Biochemist: What is the target here, and what binder do we start from?

Structural biologist: The target is a DUF7683 domain-containing protein from Pseudomonas, and the chain shown may be just one domain of it. The binder is a nanobody of 120 residues. Both are numbered sequentially along the chains shown, so antibody numbering schemes don't apply.

Biochemist: Here is the target sequence: MKYIIEAFDKKTEFLAFKVNLPDGYDSQLAQIMKWTLLPRGGEGYNMTMDQIAAIEVIAGRPFYDDAHIFQITSKA
And here is the starting nanobody: QVKLQQSGGGLVQPGGSLRLSCAASESIFSGNVLGWYRQAPGNQRELVATITSGGLTIYADSVKGRFTISRDNAKNTVYLQMNNLEPGDTAVYYCNLFRLLRRLAADQYWGQGTQVTVSS

Structure prediction before any mutation:
Amino acid sequence: MKYIIEAFDKKTEFLAFKVNLPDGYDSQLAQIMKWTLLPRGGEGYNMTMDQIAAIEVIAGRPFYDDAHIFQITSKA
Amino acid sequence: QVKLQQSGGGLVQPGGSLRLSCAASESIFSGNVLGWYRQAPGNQRELVATITSGGLTIYADSVKGRFTISRDNAKNTVYLQMNNLEPGDTAVYYCNLFRLLRRLAADQYWGQGTQVTVSS
């Protein structure tokens, strides 16, 4: 499963940018997101600030800003 | 400038326990992620556990259920309780602070490292 962070501009509501997450973190992402069932693909999940901080460590860089709304999505 | 001072570690038998500590020189609250990594000879440094300022914890699969990360904000200290140790846990353990700055590159700080050796 591939995981992607999608950032939507708060003013326009359009997708502004994406951050691809490295492979091999399904278990850690499930721990972060409290998923009891792994995503099937295409679902978008909102994240708390604490979850975003944990995912930024997985991404290896910060991506959060307060001009966007962030979701984690998955793709098979 | 943050300095991370590690303590704990040493030689232990399989099935034993150790507790690692890492004290920060400054108050390091909100917006930071603390963690433990380890590196065995010939291997890349790998994630062991992380804890966010809100208390969210993440573990590598290899240590989940045996290791517990915690923090004491009053002491500016992060801990790693390691139970049921196995020879495969032998490594140098490093504490890490991942300082997240809004729209800036993250700063990382590392402790000096402490050896953990699990041997009969």

Biochemist: Where does the nanobody sit?

Structural biologist: Mostly on target helix residues, from S27 to I32 and from M49 to V57, with a loop from G60 to D65 alongside. The site mixes greasy patches (I32, A53, V57) with acidic residues (D50, E56, D65). CDR2 covers the D50 and I32 side, while CDR3 reaches E56, V57 and the loop. Keep in mind that the structures and rankings all come from computation; no experiment has tested them.

Biochemist: Does I58L/F98Y strengthen how the binder holds onto the target?

Structural biologist: No, binding is predicted to get weaker, so the starting design remains the incumbent. I58, in CDR2, packs against the target's Q28 and I32, and L58 keeps both and adds Q31. In CDR3, F98 packs on V57 and G60; Y98 keeps V57 and its side chain hydrogen-bonds to the backbone of G60. These contacts don't explain the loss, and the pair can't be separated.

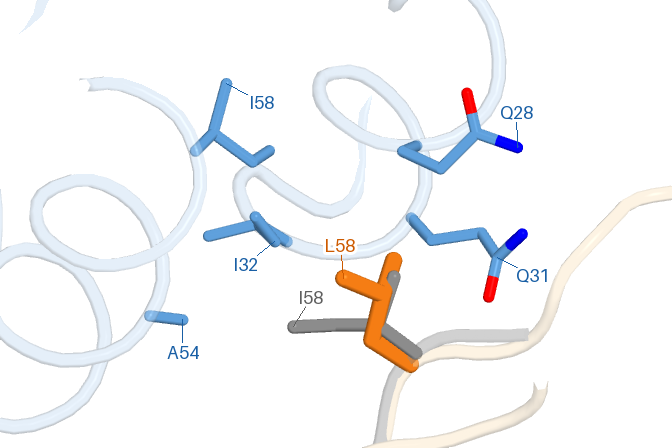
Close-up of I58L, with the old side chain in gray, the new one in orange and target residues Q28, Q31, I32, A54 and I58 in blue. Dashes in these pictures mark polar contacts in a single prediction; the text goes by what most predictions agree on, which may be fewer bonds.

Biochemist: Is Y59D/F98L bad news for the binding?

Structural biologist: Yes, it's bad news in the model, and the incumbent stays. In CDR2, the backbone of residue 59 bonds to the target's Q28 and Q31 before the change, but only to Q28 after it. L98 now just grazes V57 and loses G60, probably because leucine offers less surface than a phenylalanine ring. New hydrogen bonds from the binder's T57 to Q31 and D61 to Q28 don't make up the difference. Either replacement could be responsible.

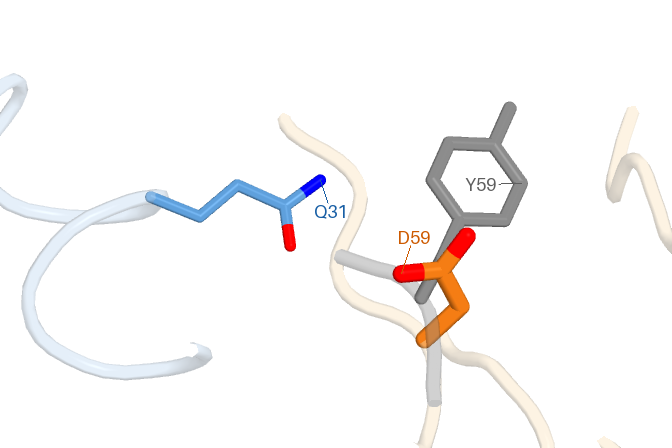
Close-up of Y59D, with target residue Q31 drawn.

Biochemist: How does A106G compare with the incumbent in its affinity for the target?

Structural biologist: It is predicted to match it closely, so nothing is carried forward. A106 sits in CDR3 against the target's P62, and glycine leaves only a faint contact there. Alanine's side chain is a single methyl group, so there was probably little to lose.

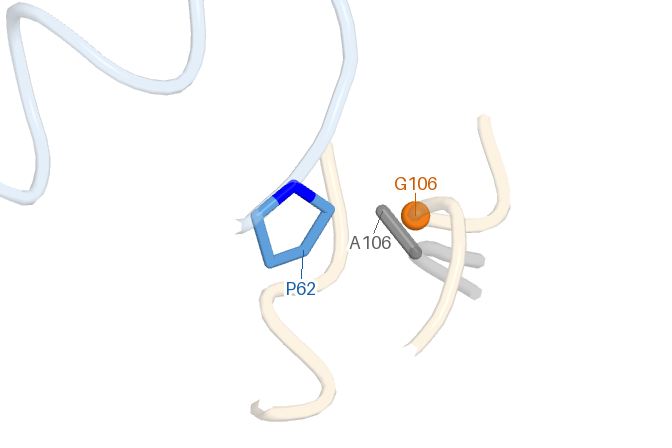
Close-up of A106G, with target residue P62 drawn.

Biochemist: After L56F/F98W, is the binding going down?

Structural biologist: Yes, and by a large margin in the prediction; the incumbent is unchanged. L56, in CDR2, packs on the target's I32, D50 and Q51, and its backbone bonds to D50. F98 packs on V57 and G60. With both replaced, the model no longer settles on a trustworthy placement, so the new contacts can't be read. Both new side chains are bulkier, which may be the trouble, but the pair doesn't say which one matters.

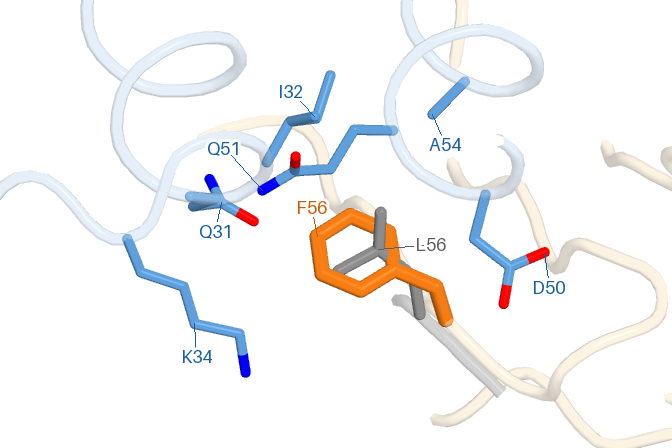
Close-up of L56F, with target residues Q31, I32, K34, D50, Q51 and A54 drawn.

Biochemist: Is the interaction likely to be reinforced by V33Y?

Structural biologist: No, the model expects it to be severely undermined, and V33 stays. This CDR1 valine packs on the target's A53 and V57. With tyrosine, the predicted placement is no longer reliable. The likeliest reason is size: a large ring with a hydroxyl replaces a compact, greasy side chain.

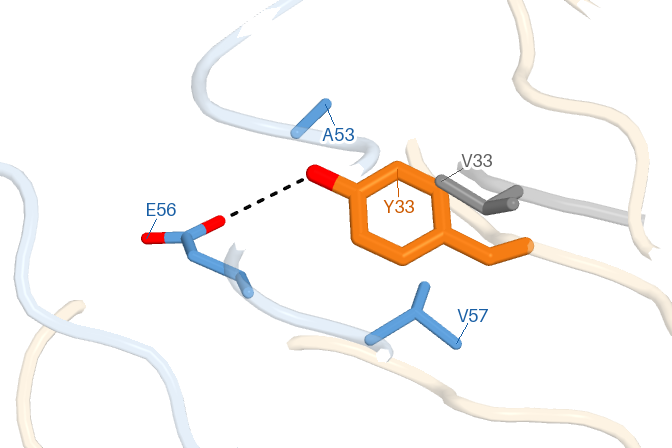
Close-up of V33Y, with target residues A53, E56 and V57 drawn.

Biochemist: Does T52H/L56M leave the affinity intact?

Structural biologist: No, the predicted affinity drops sharply, and the incumbent holds. Both residues are in CDR2. T52 hydrogen-bonds to the target's D50 and packs on D50 and A54, while L56 covers I32, D50 and Q51. The variant has no dependable pose, so we can't see which contacts survive. Histidine is larger than threonine, which may matter, but the two changes came together.

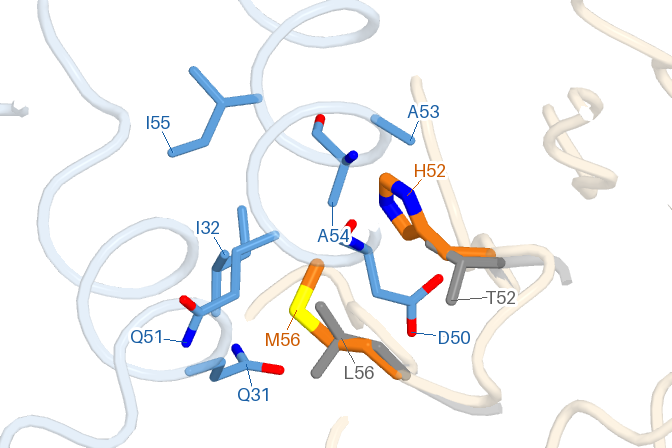
Close-up of T52H and L56M, laid onto the earlier design's pose, with target residues Q31, I32, D50, Q51, A53, A54 and I55 drawn.

Biochemist: And L101V, is that bad news for the binder?

Structural biologist: Neither good nor bad, by the prediction, and the incumbent stays as it is. Position 101 is in CDR3, and both leucine and valine make only slight contact with the target's P62. Trimming a greasy side chain that does so little probably costs little.

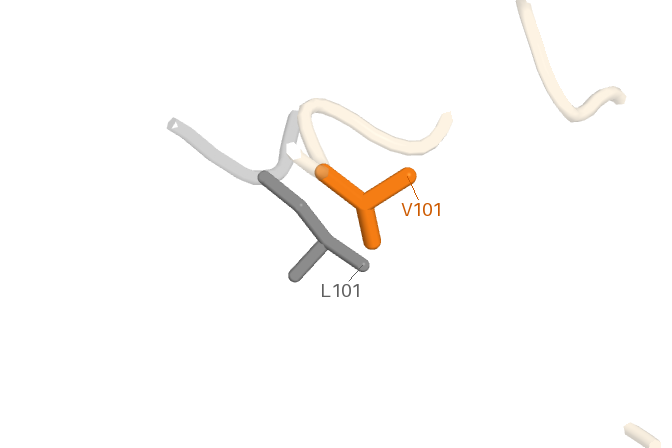
Close-up of L101V, where no target residue is close enough to be drawn.

Biochemist: How does the L56Y variant compare with the incumbent?

Structural biologist: It falls far short in the ranking, so L56 stays. This time the position is changed alone, so the predicted loss belongs to it. Leucine sits against the target's I32, D50 and Q51; with tyrosine the model finds no pose it can stand behind. A bulky ring carrying a polar group probably suits this spot poorly.

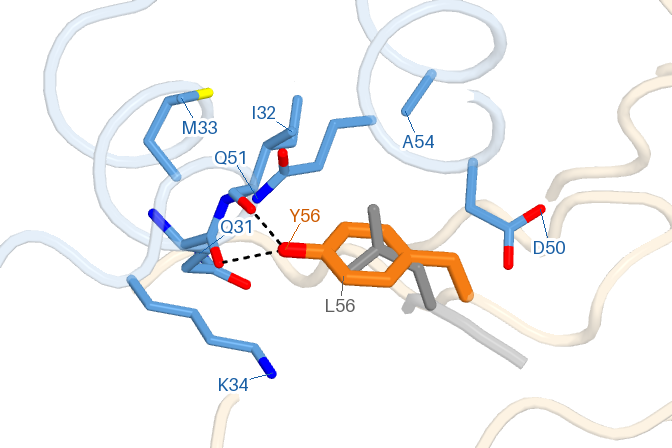
Close-up of L56Y, with target residues Q31, I32, M33, K34, D50, Q51 and A54 drawn.

Biochemist: With I58V/A105L, does binding go down?

Structural biologist: No, it is predicted to go up, and this design becomes the incumbent, carrying V58 and L105. V58 still packs on the target's Q28 and I32, as isoleucine did. L105, in CDR3, has no lasting contact with the target. What appears is next door: the binder's unchanged R102 forms a salt bridge with E56 and packs on Y64. That pairing of opposite charges may help, but we can't tell which replacement brings it about.

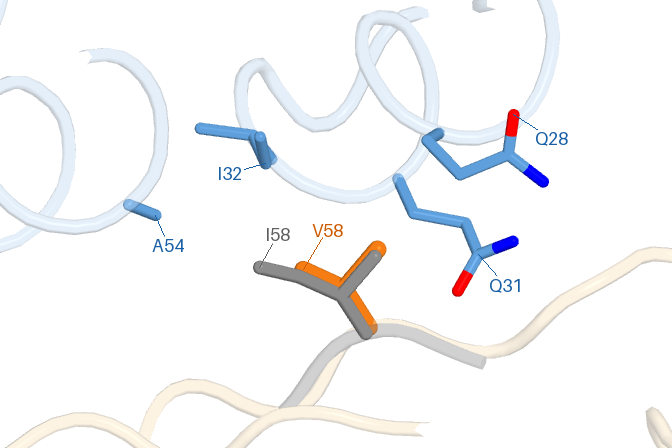
Close-up of I58V, with target residues Q28, Q31, I32 and A54 drawn.

Biochemist: On that new incumbent, does A106R strengthen the hold on the target?

Structural biologist: No, predicted binding stays roughly where it was, and A106 is kept. The arginine finds no stable partner on the target. Elsewhere, F98 gains packing on P62 while R102 loses its packing on Y64, and these shifts may simply offset each other.

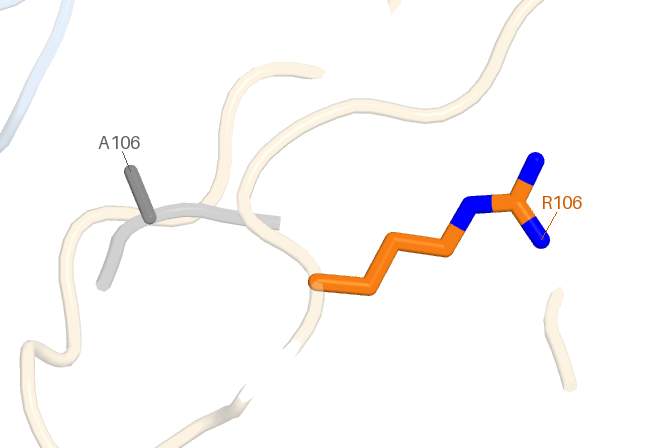
Close-up of A106R, with the old binder laid onto the new pose and no target residue close enough to be drawn.

Biochemist: Is the interaction likely to be reinforced by A106I at the same position?

Structural biologist: It is likely left as is, according to the model, so alanine stays again. The isoleucine makes no steady contact with the target either. F98 picks up P62, but R102 loses its salt bridge with E56. Again, a gain and a loss may cancel out.

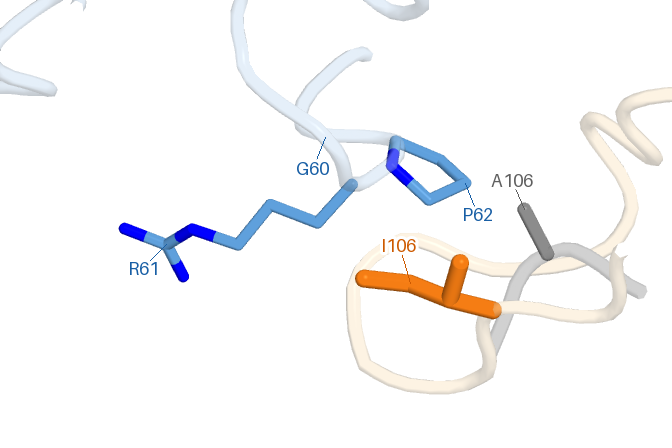
Close-up of A106I, with target residues G60, R61 and P62 drawn.

Biochemist: Does L100R leave the affinity intact?

Structural biologist: No, the predicted affinity increases, and R100 joins V58 and L105 in the incumbent. In CDR3, L100 packs on the target's A53 and E56. R100 instead forms a salt bridge with E56 and packs on P62 and Y64. It takes over from R102, which loses its contacts with E56 and Y64, while R103 now packs on F17, F63 and D65. A positive charge facing an acidic residue is a plausible reason for the gain.

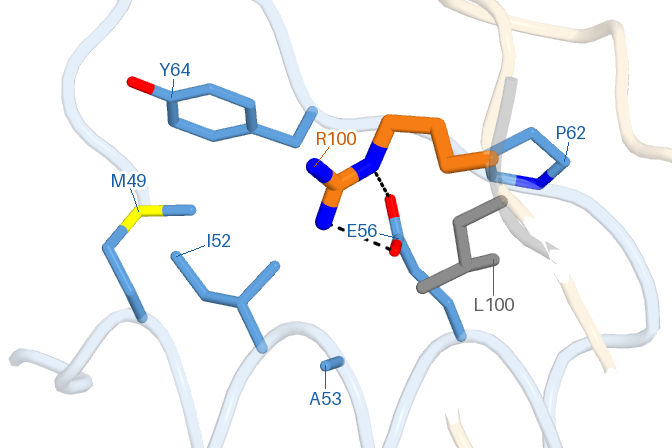
Close-up of L100R, with target residues M49, I52, A53, E56, P62 and Y64 drawn.

Biochemist: Is T52W bad news for the binding?

Structural biologist: Yes, very bad news in the prediction, and T52 stays. Tryptophan packs on the target's A53 and A54, but the hydrogen bond to D50 is gone. Its neighbors suffer too: G54 loses its backbone bond to D50, and L56 no longer packs on D50 or Q51. The bulky ring probably displaces this stretch of CDR2.

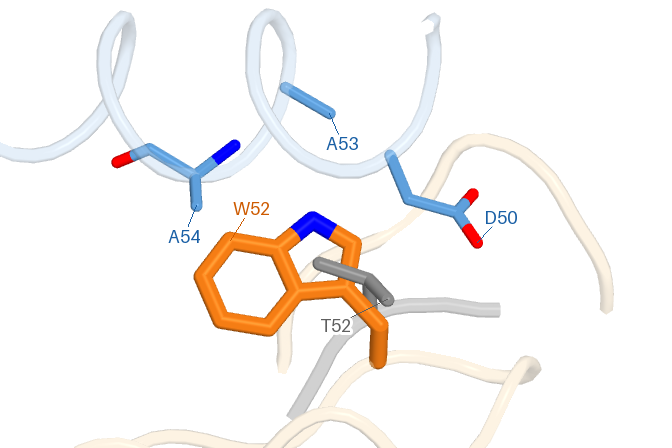
Close-up of T52W, with target residues D50, A53 and A54 drawn.

Biochemist: How does T52L compare with the incumbent?

Structural biologist: It is predicted to be far weaker, so threonine is kept. Leucine packs on the target's D50, A53 and A54, yet its side chain can't hydrogen-bond to D50, which is the likely cost. L56 also loses Q51, and Y59 loses its backbone bond to Q28. Extra packing by V58 on Q31 and D61 on S27 doesn't rescue the ranking.

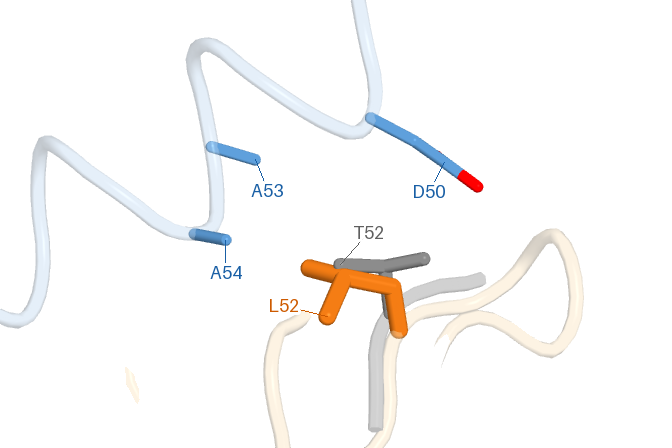
Close-up of T52L, with target residues D50, A53 and A54 drawn.

Biochemist: After L56W/V58T, does binding go down?

Structural biologist: Yes, steeply in the model, and the incumbent is unchanged. W56 keeps the target's I32 and reaches K34, but gives up D50 and Q51. T58 keeps I32 and loses Q28, and the Y59 backbone bond to Q28 disappears. Tryptophan's bulk may be to blame, though threonine's polarity could contribute, and the pair leaves that open.

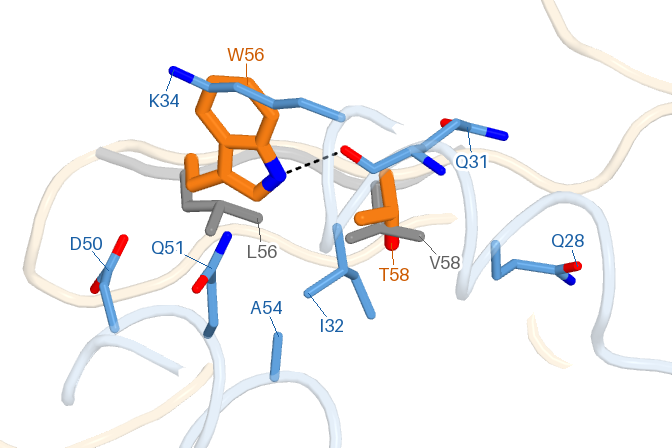
Close-up of L56W and V58T, with target residues Q28, Q31, I32, K34, D50, Q51 and A54 drawn.

Biochemist: Does F98V strengthen the hold on the target?

Structural biologist: No, predicted binding gets much weaker, and F98 stays. In the incumbent this ring packs on the target's E56, V57, G60 and R61. Valine holds none of them steadily, most likely because it is too small to cover the same surface.

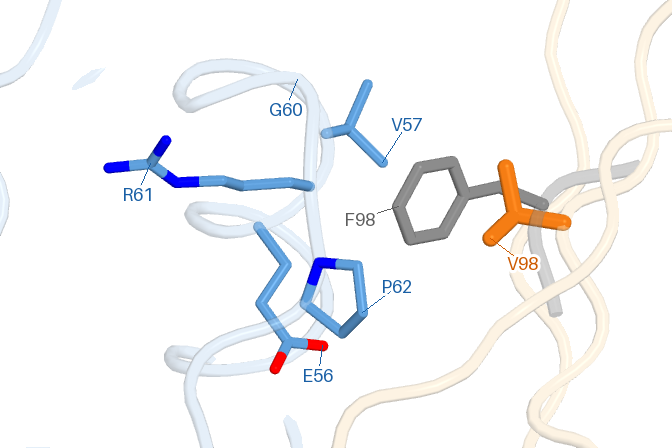
Close-up of F98V, with target residues E56, V57, G60, R61 and P62 drawn.

Biochemist: Is the interaction likely to be reinforced by F98D?

Structural biologist: No, the model has it badly undermined, and the phenylalanine remains. Aspartate only brushes the target's V57. R103 also loses F17 and F63, and L104 loses its backbone bond with P62. A small charged group is probably a poor substitute for a greasy ring here.

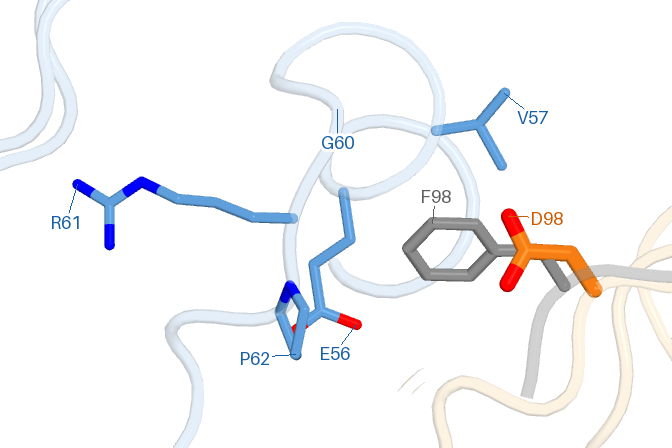
Close-up of F98D, with target residues E56, V57, G60, R61 and P62 drawn.

Biochemist: Does L56D leave the affinity intact?

Structural biologist: No, the predicted affinity drops, and L56 is retained. Aspartate gains a salt bridge with the target's K34, but it also lies close to D50, and two negative charges repel, which may outweigh that gain. V58 adds packing on Q31 and R100 on E56, while Y59 loses its backbone bond to Q28.

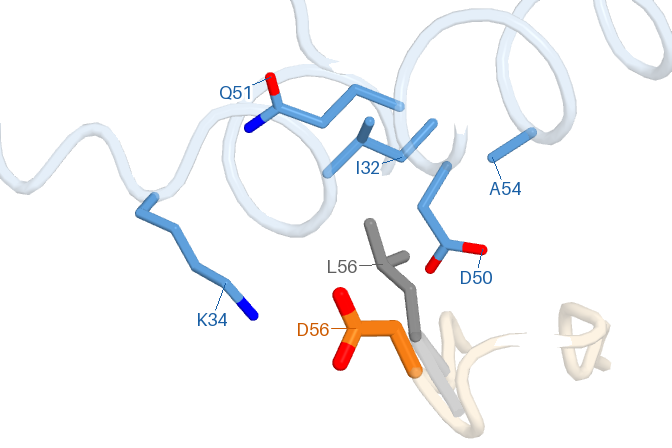
Close-up of L56D, with target residues I32, K34, D50, Q51 and A54 drawn.

Biochemist: So which design finishes on top?

Structural biologist: The one carrying I58V, A105L and L100R, which is predicted to be far better than the start, with a confidently modelled interface. Its sequence is: QVKLQQSGGGLVQPGGSLRLSCAASESIFSGNVLGWYRQAPGNQRELVATITSGGLTVYADSVKGRFTISRDNAKNTVYLQMNNLEPGDTAVYYCNLFRRLRRLLADQYWGQGTQVTVSS

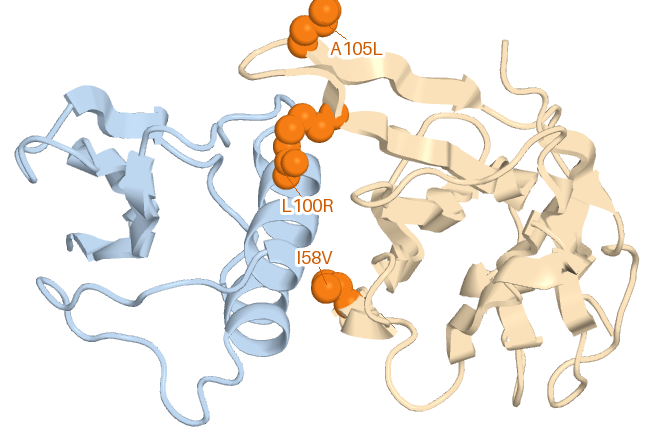
The whole final complex, with the target in pale blue, the binder in pale orange and the side chains that differ from the start as orange spheres.

Biochemist: What does this target want from a binder, then?

Structural biologist: In CDR2, the predictions favor threonine at 52, small enough to fit and able to hydrogen-bond to the target's D50; leucine and tryptophan each fail there alone. They favor leucine at 56, against I32, D50 and Q51. Tyrosine and aspartate each lose out there alone, so avoid bulky rings and negative charge. At 58, valine or isoleucine both pack well, but valine's benefit isn't separated from that of A105L.

At 33, compact valine suits A53 and V57, and tyrosine doesn't. At 98, keep phenylalanine over V57 and G60: valine and aspartate are each much worse alone, while leucine, tyrosine and tryptophan were only seen in poorly ranked pairs.

The clearest gain is an arginine at 100, facing E56. Placement seems to matter as much as charge, since arginine at 106 finds no steady partner. Positions 101 and 106 tolerate the changes tried, so they look like poor places to seek affinity.